The target was a DUF1540 domain-containing protein from Lachnospiraceae: MATLSCDAKNCMHNDAPYCCISHICVGGTKAMTEAETCCDNFKEKGSMAMNSACGQSRPNPMVDIECKACHCVYNENYHCRAEAVNICGPSASVCDETRCATFQAK

The starting antibody Fv, numbered sequentially along each chain, was: VH: QVQLQQSGAELARPGASVKLSCKASGYDFTGPHYNWVKQRTGQGLEWIGEIFPEIDDIYYNEKFKGKATLTADKSSSTAYMQLSSLTSEDSAVYFCTRLVGVLGERVAYFDYWGQGTLVTVSA VL: QAVVTQESALTTSPGETVTLTCRSSTGALRDGTTANWVQEKPDHLFTGLIGGTSTRVPGVPARFSGSLIGDKAALTITGAQTEDEAIYFCALVSRKSTVFGGGTKLTVL

The two are predicted to dock like this:
Amino acid sequence: MATLSCDAKNCMHNDAPYCCISHICVGGTKAMTEAETCCDNFKEKGSMAMNSACGQSRPNPMVDIECKACHCVYNENYHCRAEAVNICGPSASVCDETRCATFQAK
Amino acid sequence: QVQLQQSGAELARPGASVKLSCKASGYDFTGPHYNWVKQRTGQGLEWIGEIFPEIDDIYYNEKFKGKATLTADKSSSTAYMQLSSLTSEDSAVYFCTRLVGVLGERVAYFDYWGQGTLVTVSA
Amino acid sequence: QAVVTQESALTTSPGETVTLTCRSSTGALRDGTTANWVQEKPDHLFTGLIGGTSTRVPGVPARFSGSLIGDKAALTITGAQTEDEAIYFCALVSRKSTVFGGGTKLTVL
Repeated sequence: MATLSCDAKNCMHNDAPYCCISHICVGGTKAMTEAETCCDNFKEKGSMAMNSACGQSRPNPMVDIECKACHCVYNENYHCRAEAVNICGPSASVCDETRCATFQAK
Repeated sequence: QVQLQQSGAELARPGASVKLSCKASGYDFTGPHYNWVKQRTGQGLEWIGEIFPEIDDIYYNEKFKGKATLTADKSSSTAYMQLSSLTSEDSAVYFCTRLVGVLGERVAYFDYWGQGTLVTVSA
Repeated sequence: QAVVTQESALTTSPGETVTLTCRSSTGALRDGTTANWVQEKPDHLFTGLIGGTSTRVPGVPARFSGSLIGDKAALTITGAQTEDEAIYFCALVSRKSTVFGGGTKLTVL
């Protein structure tokens, strides 16, 4: 579990600065820089399947973070052990336009 | 020494399936991403997909979804690609190559390629 | 889906500097996408040259260098050799996909 802050305001899960879902996966098995990571759970508002996940529960800054970015210093067996994580993507319309700004290569 | 040894040529009829192999040696099989690439005679290269065997993370070129299936067997250090419902359009040489991450350089690159496997589909 | 465009053919002479280019149909490379360069010699002999846009694969001669020029990735051969006659492919590698260009046939006369 980590404190999550996310500025991807175009994500259906975003309740700025919080994420409404309790589990995310950071993608980027090839990532050597933060720009090569992404939030796999990003979903642009206005998609066919969009109902707000945020309507069901109170925002909780503590999120369970799986991480495919195995070259990150905070990655322990594909889980993030950082105390706080920042996801960046203020103009994102697709997953690949998001990134984990907390990523640090080993 | 690093080596990617591909399986031998395949001759198949339309509608059949073939499974190609790419055996890695000389390094830890689970470190790289294994990529499959198609080259038709006189044509450029088409990327088919990649697999990261450590966690079975797989991505396909949309053109090859339903055509190609990537798998890997860690115990034999072998990546596989199955091609299904073969047509004459699938006749090509297929290559495997590894994409390897280098922490000190903070980059990834293709370095070693298999020798290629010829697939011929004819009636 | 992006299309990667390369010159179809270039001709140079031994000792000359030649630059091959690689352009994505979507314009400038996005953050998190890098260019890779691969050489093909007869018969299907592939060798990786450059990854991460500018990093040489170990063992690749120093005359090969990679860079960005505007929106394009570039492979520069400084002082071309006759053995550099080959087909050169650009590959744009991103998180979830790789796209190869059509290849540039380099002739060294």

All structures and effects on binding here were a computer model's best guesses, and none was measured.

## Candidate 1

Heavy F52Y was predicted to bind far worse than the starting design. Phe52, in CDR-H2, had rested against target Thr29 and Cys70, and with tyrosine no reliable pose emerged. The added hydroxyl may have lacked room or a polar partner there.

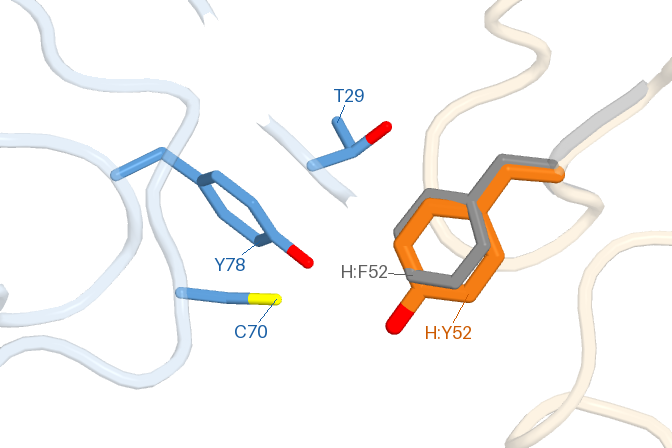
Heavy F52Y overlaid on the earlier pose by target Thr29, Cys70 and Tyr78, with the old side chain gray, the new orange and the target blue. These views use one predicted model apiece and draw its polar contacts as dashes; the description keeps to bonds found in a majority of the models.

## Candidate 2

With heavy E54V and light G32L, predicted affinity fell sharply. Heavy Glu54 had hydrogen-bonded to target Tyr78, which valine's side chain cannot do, while light Gly32 in CDR-L1 had grazed target Ala35 and Glu36. The binder's placement became uncertain, and either the missing bond or leucine's bulk could have been responsible.

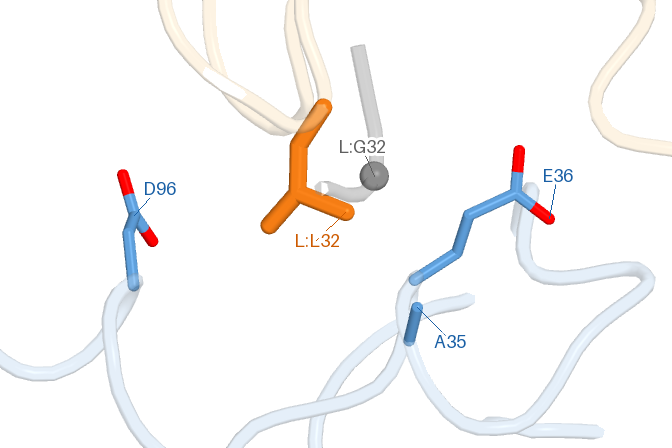
Light G32L near target Ala35, Glu36 and Asp96.

## Candidate 3

Heavy L103Y plus light R95D was computed to be strongly unfavorable. Heavy Leu103 in CDR-H3 had touched target Met32 and His71. Light Arg95 in CDR-L3 had lain along target Glu36, Thr37, Cys38 and Asp96, hydrogen-bonding to the backbone in that area. Aspartate might have been repelled by this acidic patch, but no dependable pose was available to separate that effect from the tyrosine's.

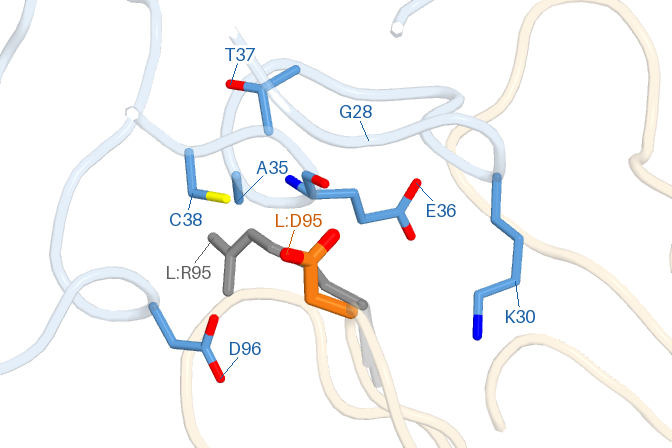
Light R95D overlaid on the earlier pose, near target Lys30, Glu36, Cys38 and Asp96.

## Candidate 4

Combining heavy F52M with light G32L lowered predicted affinity steeply, leaving no trustworthy pose. Flexible methionine may have been a poor substitute for the flat ring against target Thr29 and Cys70. However, light G32L had also been part of candidate 2, so it remained an equally plausible cause.

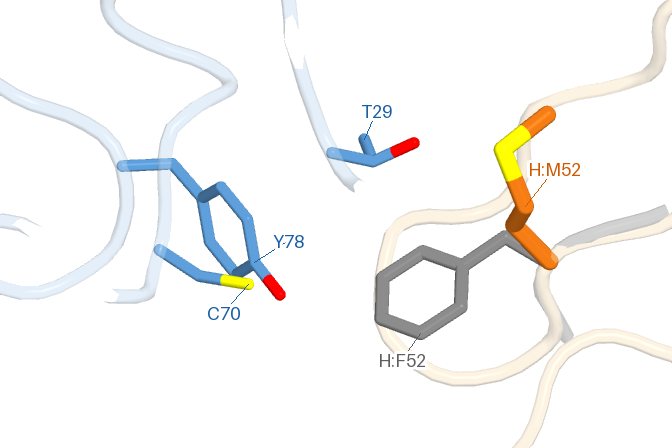
Heavy F52M overlaid on the earlier pose beside target Thr29, Cys70 and Tyr78.

## Candidate 5

Heavy E50D, heavy I55W and light R30K together were predicted to bind much worse. Heavy Glu50 had formed a salt bridge with target Lys30, heavy Ile55 had leaned on target Lys68 and Tyr78, and light Arg30 had been peripheral. The pose became unreliable, perhaps because aspartate fell short of the lysine or tryptophan crowded its neighbors.

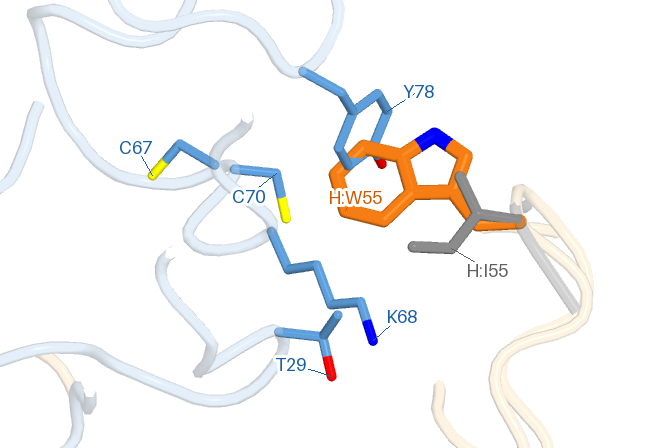
Heavy I55W overlaid on the earlier pose, near target Lys68, Cys70 and Tyr78.

## Candidate 6

Predicted affinity fell a long way with heavy I55T and light S97R. Threonine offered less nonpolar surface to target Lys68 and Tyr78, while arginine added positive charge where light Ser97 had brushed target Lys30. Either could explain why the model found no convincing pose.

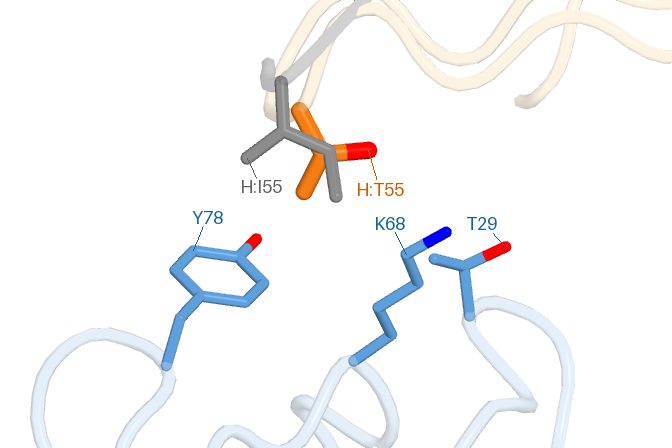
Heavy I55T overlaid on the earlier pose beside target Thr29, Lys68 and Tyr78.

## Candidate 7

Heavy E54M with light K96E was computed to be highly unfavorable. Methionine gave up the carboxylate that had bonded to target Tyr78, and light K96E reversed the charge that had paired with target Asp40. Both losses were plausible causes, though the complex was too uncertain to tell.

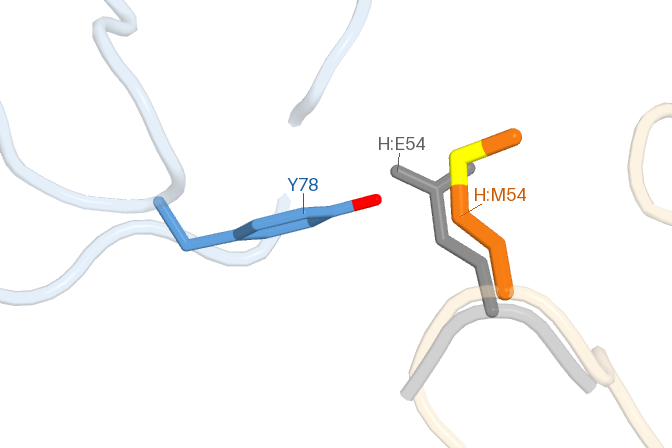
Heavy E54M overlaid on the earlier pose next to target Tyr78.

## Candidate 8

Light T34H left predicted affinity essentially unchanged. Thr34 in CDR-L1 had only skimmed target Glu36, whereas histidine lay against it and formed a hydrogen bond. Such a bond may have done little more than replace bonds to water. The starting design remained the incumbent.

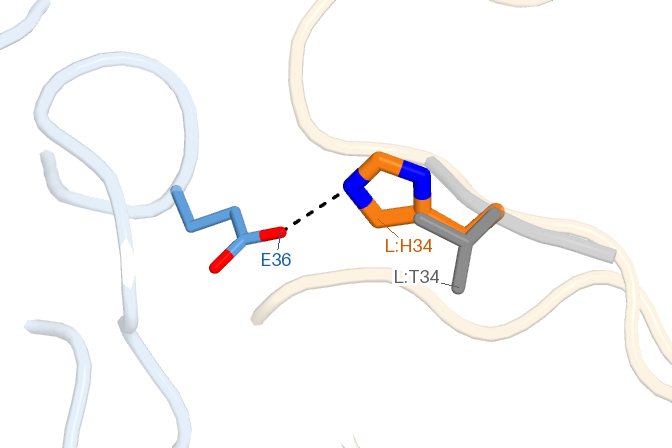
Light T34H beside target Glu36.

## Candidate 9

The candidate carrying heavy L103N, light R30N and light R95G was predicted to bind far worse, with no credible pose. Glycine removed the side chain that had covered target Glu36, Cys38 and Asp96, and may have loosened CDR-L3. Asparagine also replaced the leucine by target Met32 and His71 and the outlying light Arg30, so the cause stayed unresolved.

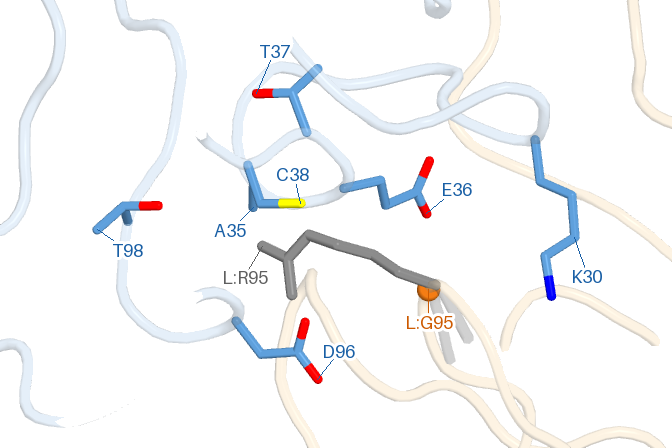
Light R95G overlaid on the earlier pose, near target Lys30, Glu36, Cys38 and Asp96.

## Candidate 10

Heavy R106G, light G32T and light T34N brought a large fall in predicted affinity. Heavy Arg106 in CDR-H3 had touched target Ala105, and the light residues had sat at the edge of target Glu36. These modest contacts did not explain the loss of a reliable pose. Every candidate replacing light Gly32 had now fared poorly, hinting that it needed to stay small, although it was never mutated alone.

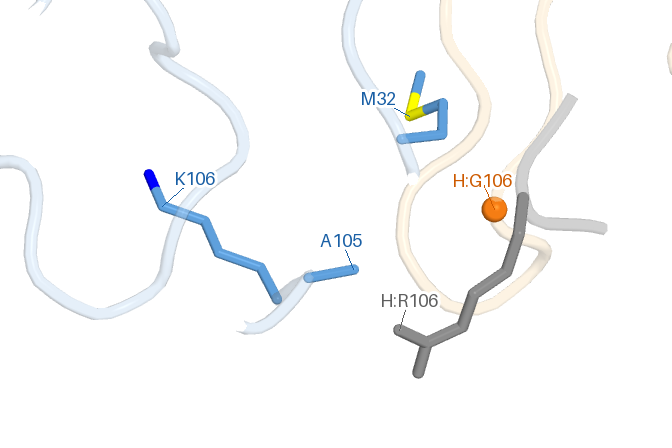
Heavy R106G near target Met32, Ala105 and Lys106.

## Candidate 11

Heavy F52L alone was predicted to bind worse. The pose shifted, and leucine merely brushed target Ile21 and Asn51, away from Thr29 and Cys70. Heavy Ile55, heavy Arg106 and light Asp31 also lost contact with target Lys68, Ala105 and Ala35, respectively. Alongside the tyrosine and methionine results, this suggested that phenylalanine's particular shape helped seat the binder.

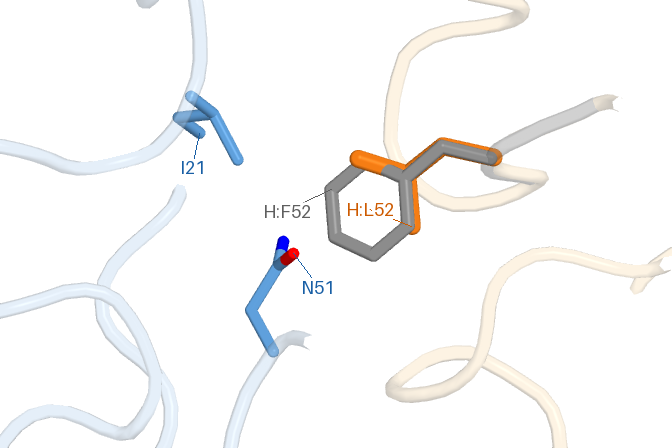
Heavy F52L near target Ile21 and Asn51, with the old binder overlaid on the new pose.

## Candidate 12

Predicted affinity rose with heavy R106G and light R95I, making this the new incumbent. Glycine gave up target Ala105 and just grazed Met32 and Thr33. Isoleucine lost arginine's hydrogen bonds but kept close contact with target Glu36, Cys38 and Asp96.

Given the aspartate and glycine candidates, light position 95 seemed to need nonpolar bulk more than positive charge, though neither mutation here could claim the gain alone. The result also cast more suspicion on the light mutations in candidate 10.

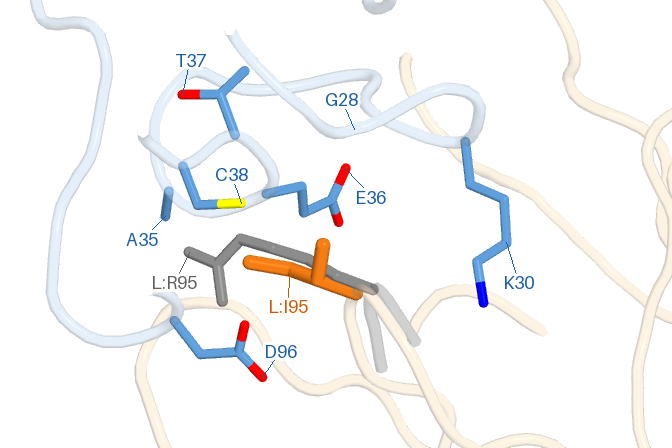
Light R95I near target Glu36, Thr37, Cys38 and Asp96.

## Candidate 13

Adding heavy A108I and light D31E was computed to be favorable, and both were carried forward. Heavy Ala108 in CDR-H3 had scarcely reached target Met32, whereas isoleucine settled against both Met32 and Lys30. Light Glu31 preserved aspartate's contact with target Ala35 and its salt bridge to Arg99, while light Arg30 lost contact with target Glu97. Fuller nonpolar packing was a plausible explanation, but it was not tested separately.

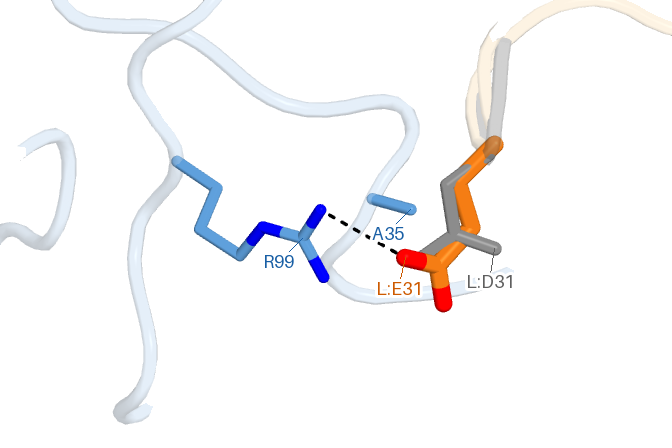
Light D31E beside target Ala35 and Arg99.

## Candidate 14

Heavy L103E was predicted to bind better and became the incumbent. Leucine had simply rested against target His71. Glutamate kept that contact, added a hydrogen bond to the histidine and reached target Lys106, although light Lys96 lost contact with target Cys95. A long acidic side chain apparently suited this polar, basic corner, offering a charge that the earlier tyrosine and asparagine had lacked.

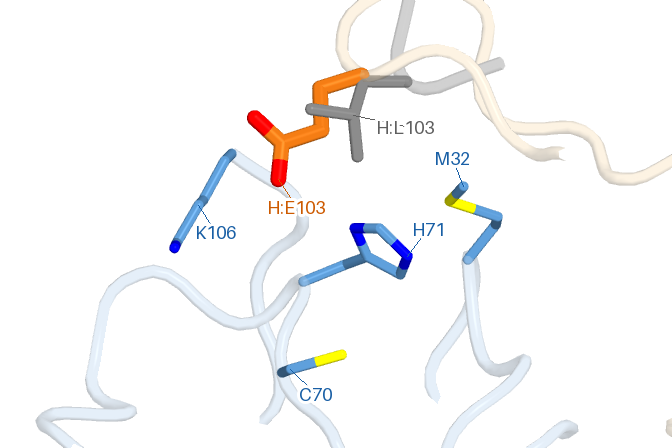
Heavy L103E near target Met32, Cys70, His71 and Lys106.

## Candidate 15

With heavy L99A, predicted affinity fell, so leucine stayed. Leu99 in CDR-H3 had only lightly touched target Lys30, and alanine made no lasting contact. Heavy Phe52 also lost target Cys70, and light Ser94 lost its backbone hydrogen bond to target Lys30. Added contacts from light Ile95 to target Thr37 and light Lys96 to target Cys95 did not compensate. Leucine probably supported the surrounding site more than its own contact suggested.

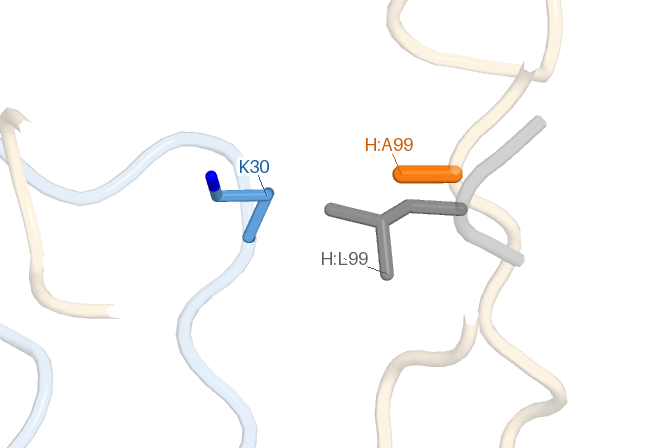
Heavy L99A beside target Lys30.

## Candidate 16

Light S94G was computed to be about neutral and was not kept. The hydrogen bond from this CDR-L3 position to target Lys30 survived, as it used the binder's backbone. Light Ile95 gained a backbone bond to the same lysine and light Lys96 touched target Cys95, without clear benefit.

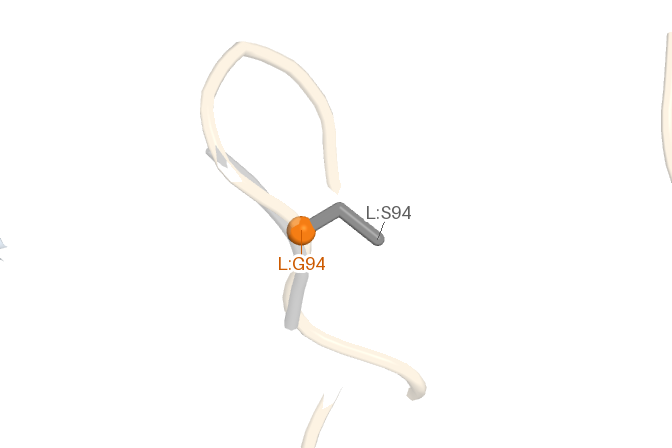
Light S94G, with no target residue close enough to be drawn.

## Candidate 17

Heavy D57E, G104D and E105L together were predicted to bind better, and all were kept. In CDR-H2, heavy Glu57 retained aspartate's contacts with target Thr29 and Lys68, including the salt bridge to the lysine. In CDR-H3, Gly104 had grazed target Lys106, but neither Asp104 nor Leu105 made steady target contact. The contacts therefore left the gain unexplained.

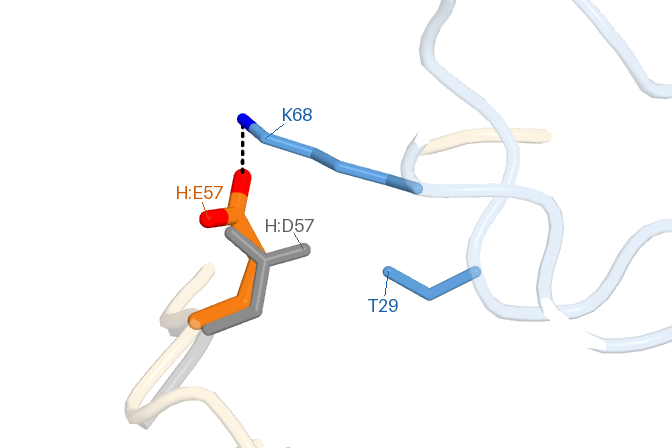
Heavy D57E beside target Thr29 and Lys68.

## The resulting design

Candidate 17 was the best overall, with a confidently modelled interface and far better predicted binding than the start. It carried heavy D57E, L103E, G104D, E105L, R106G and A108I, plus light D31E and R95I.

Its sequences were: VH: QVQLQQSGAELARPGASVKLSCKASGYDFTGPHYNWVKQRTGQGLEWIGEIFPEIDEIYYNEKFKGKATLTADKSSSTAYMQLSSLTSEDSAVYFCTRLVGVEDLGVIYFDYWGQGTLVTVSA VL: QAVVTQESALTTSPGETVTLTCRSSTGALREGTTANWVQEKPDHLFTGLIGGTSTRVPGVPARFSGSLIGDKAALTITGAQTEDEAIYFCALVSIKSTVFGGGTKLTVL

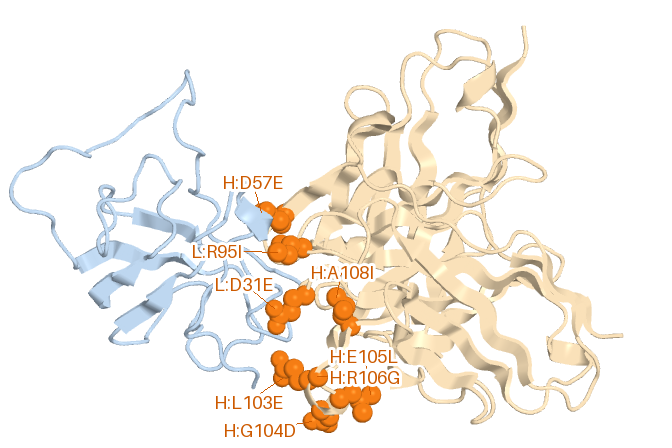
The final complex, with the target pale blue, the binder pale orange and the mutated side chains as orange spheres.

The predictions favored enclosing target Lys30, with heavy Glu50 pairing with its charge, the light Ser94 backbone bonding to it, and heavy His33, Leu99 and Ile108 and light Val93 around it. Beside target Thr29, they favored heavy His33 as a hydrogen-bond partner and phenylalanine at heavy 52. Nonpolar bulk appeared to suit heavy 55, against target Lys68 and Tyr78, and light 95, against target Glu36, Cys38 and Asp96.

Elsewhere, the favored design used glutamates at heavy 54, 57 and 103 and light 31, facing target Tyr78, Lys68, His71 and Arg99, respectively, and lysine at light 96 facing target Asp40.

The clearest changes to avoid were replacing heavy Phe52 and shrinking heavy Leu99. With less certainty, because those mutations came in groups, the predictions also argued against enlarging light Gly32, disturbing heavy Glu50, Glu54 or Ile55, reversing the charge at light 96, and putting aspartate or glycine at light 95.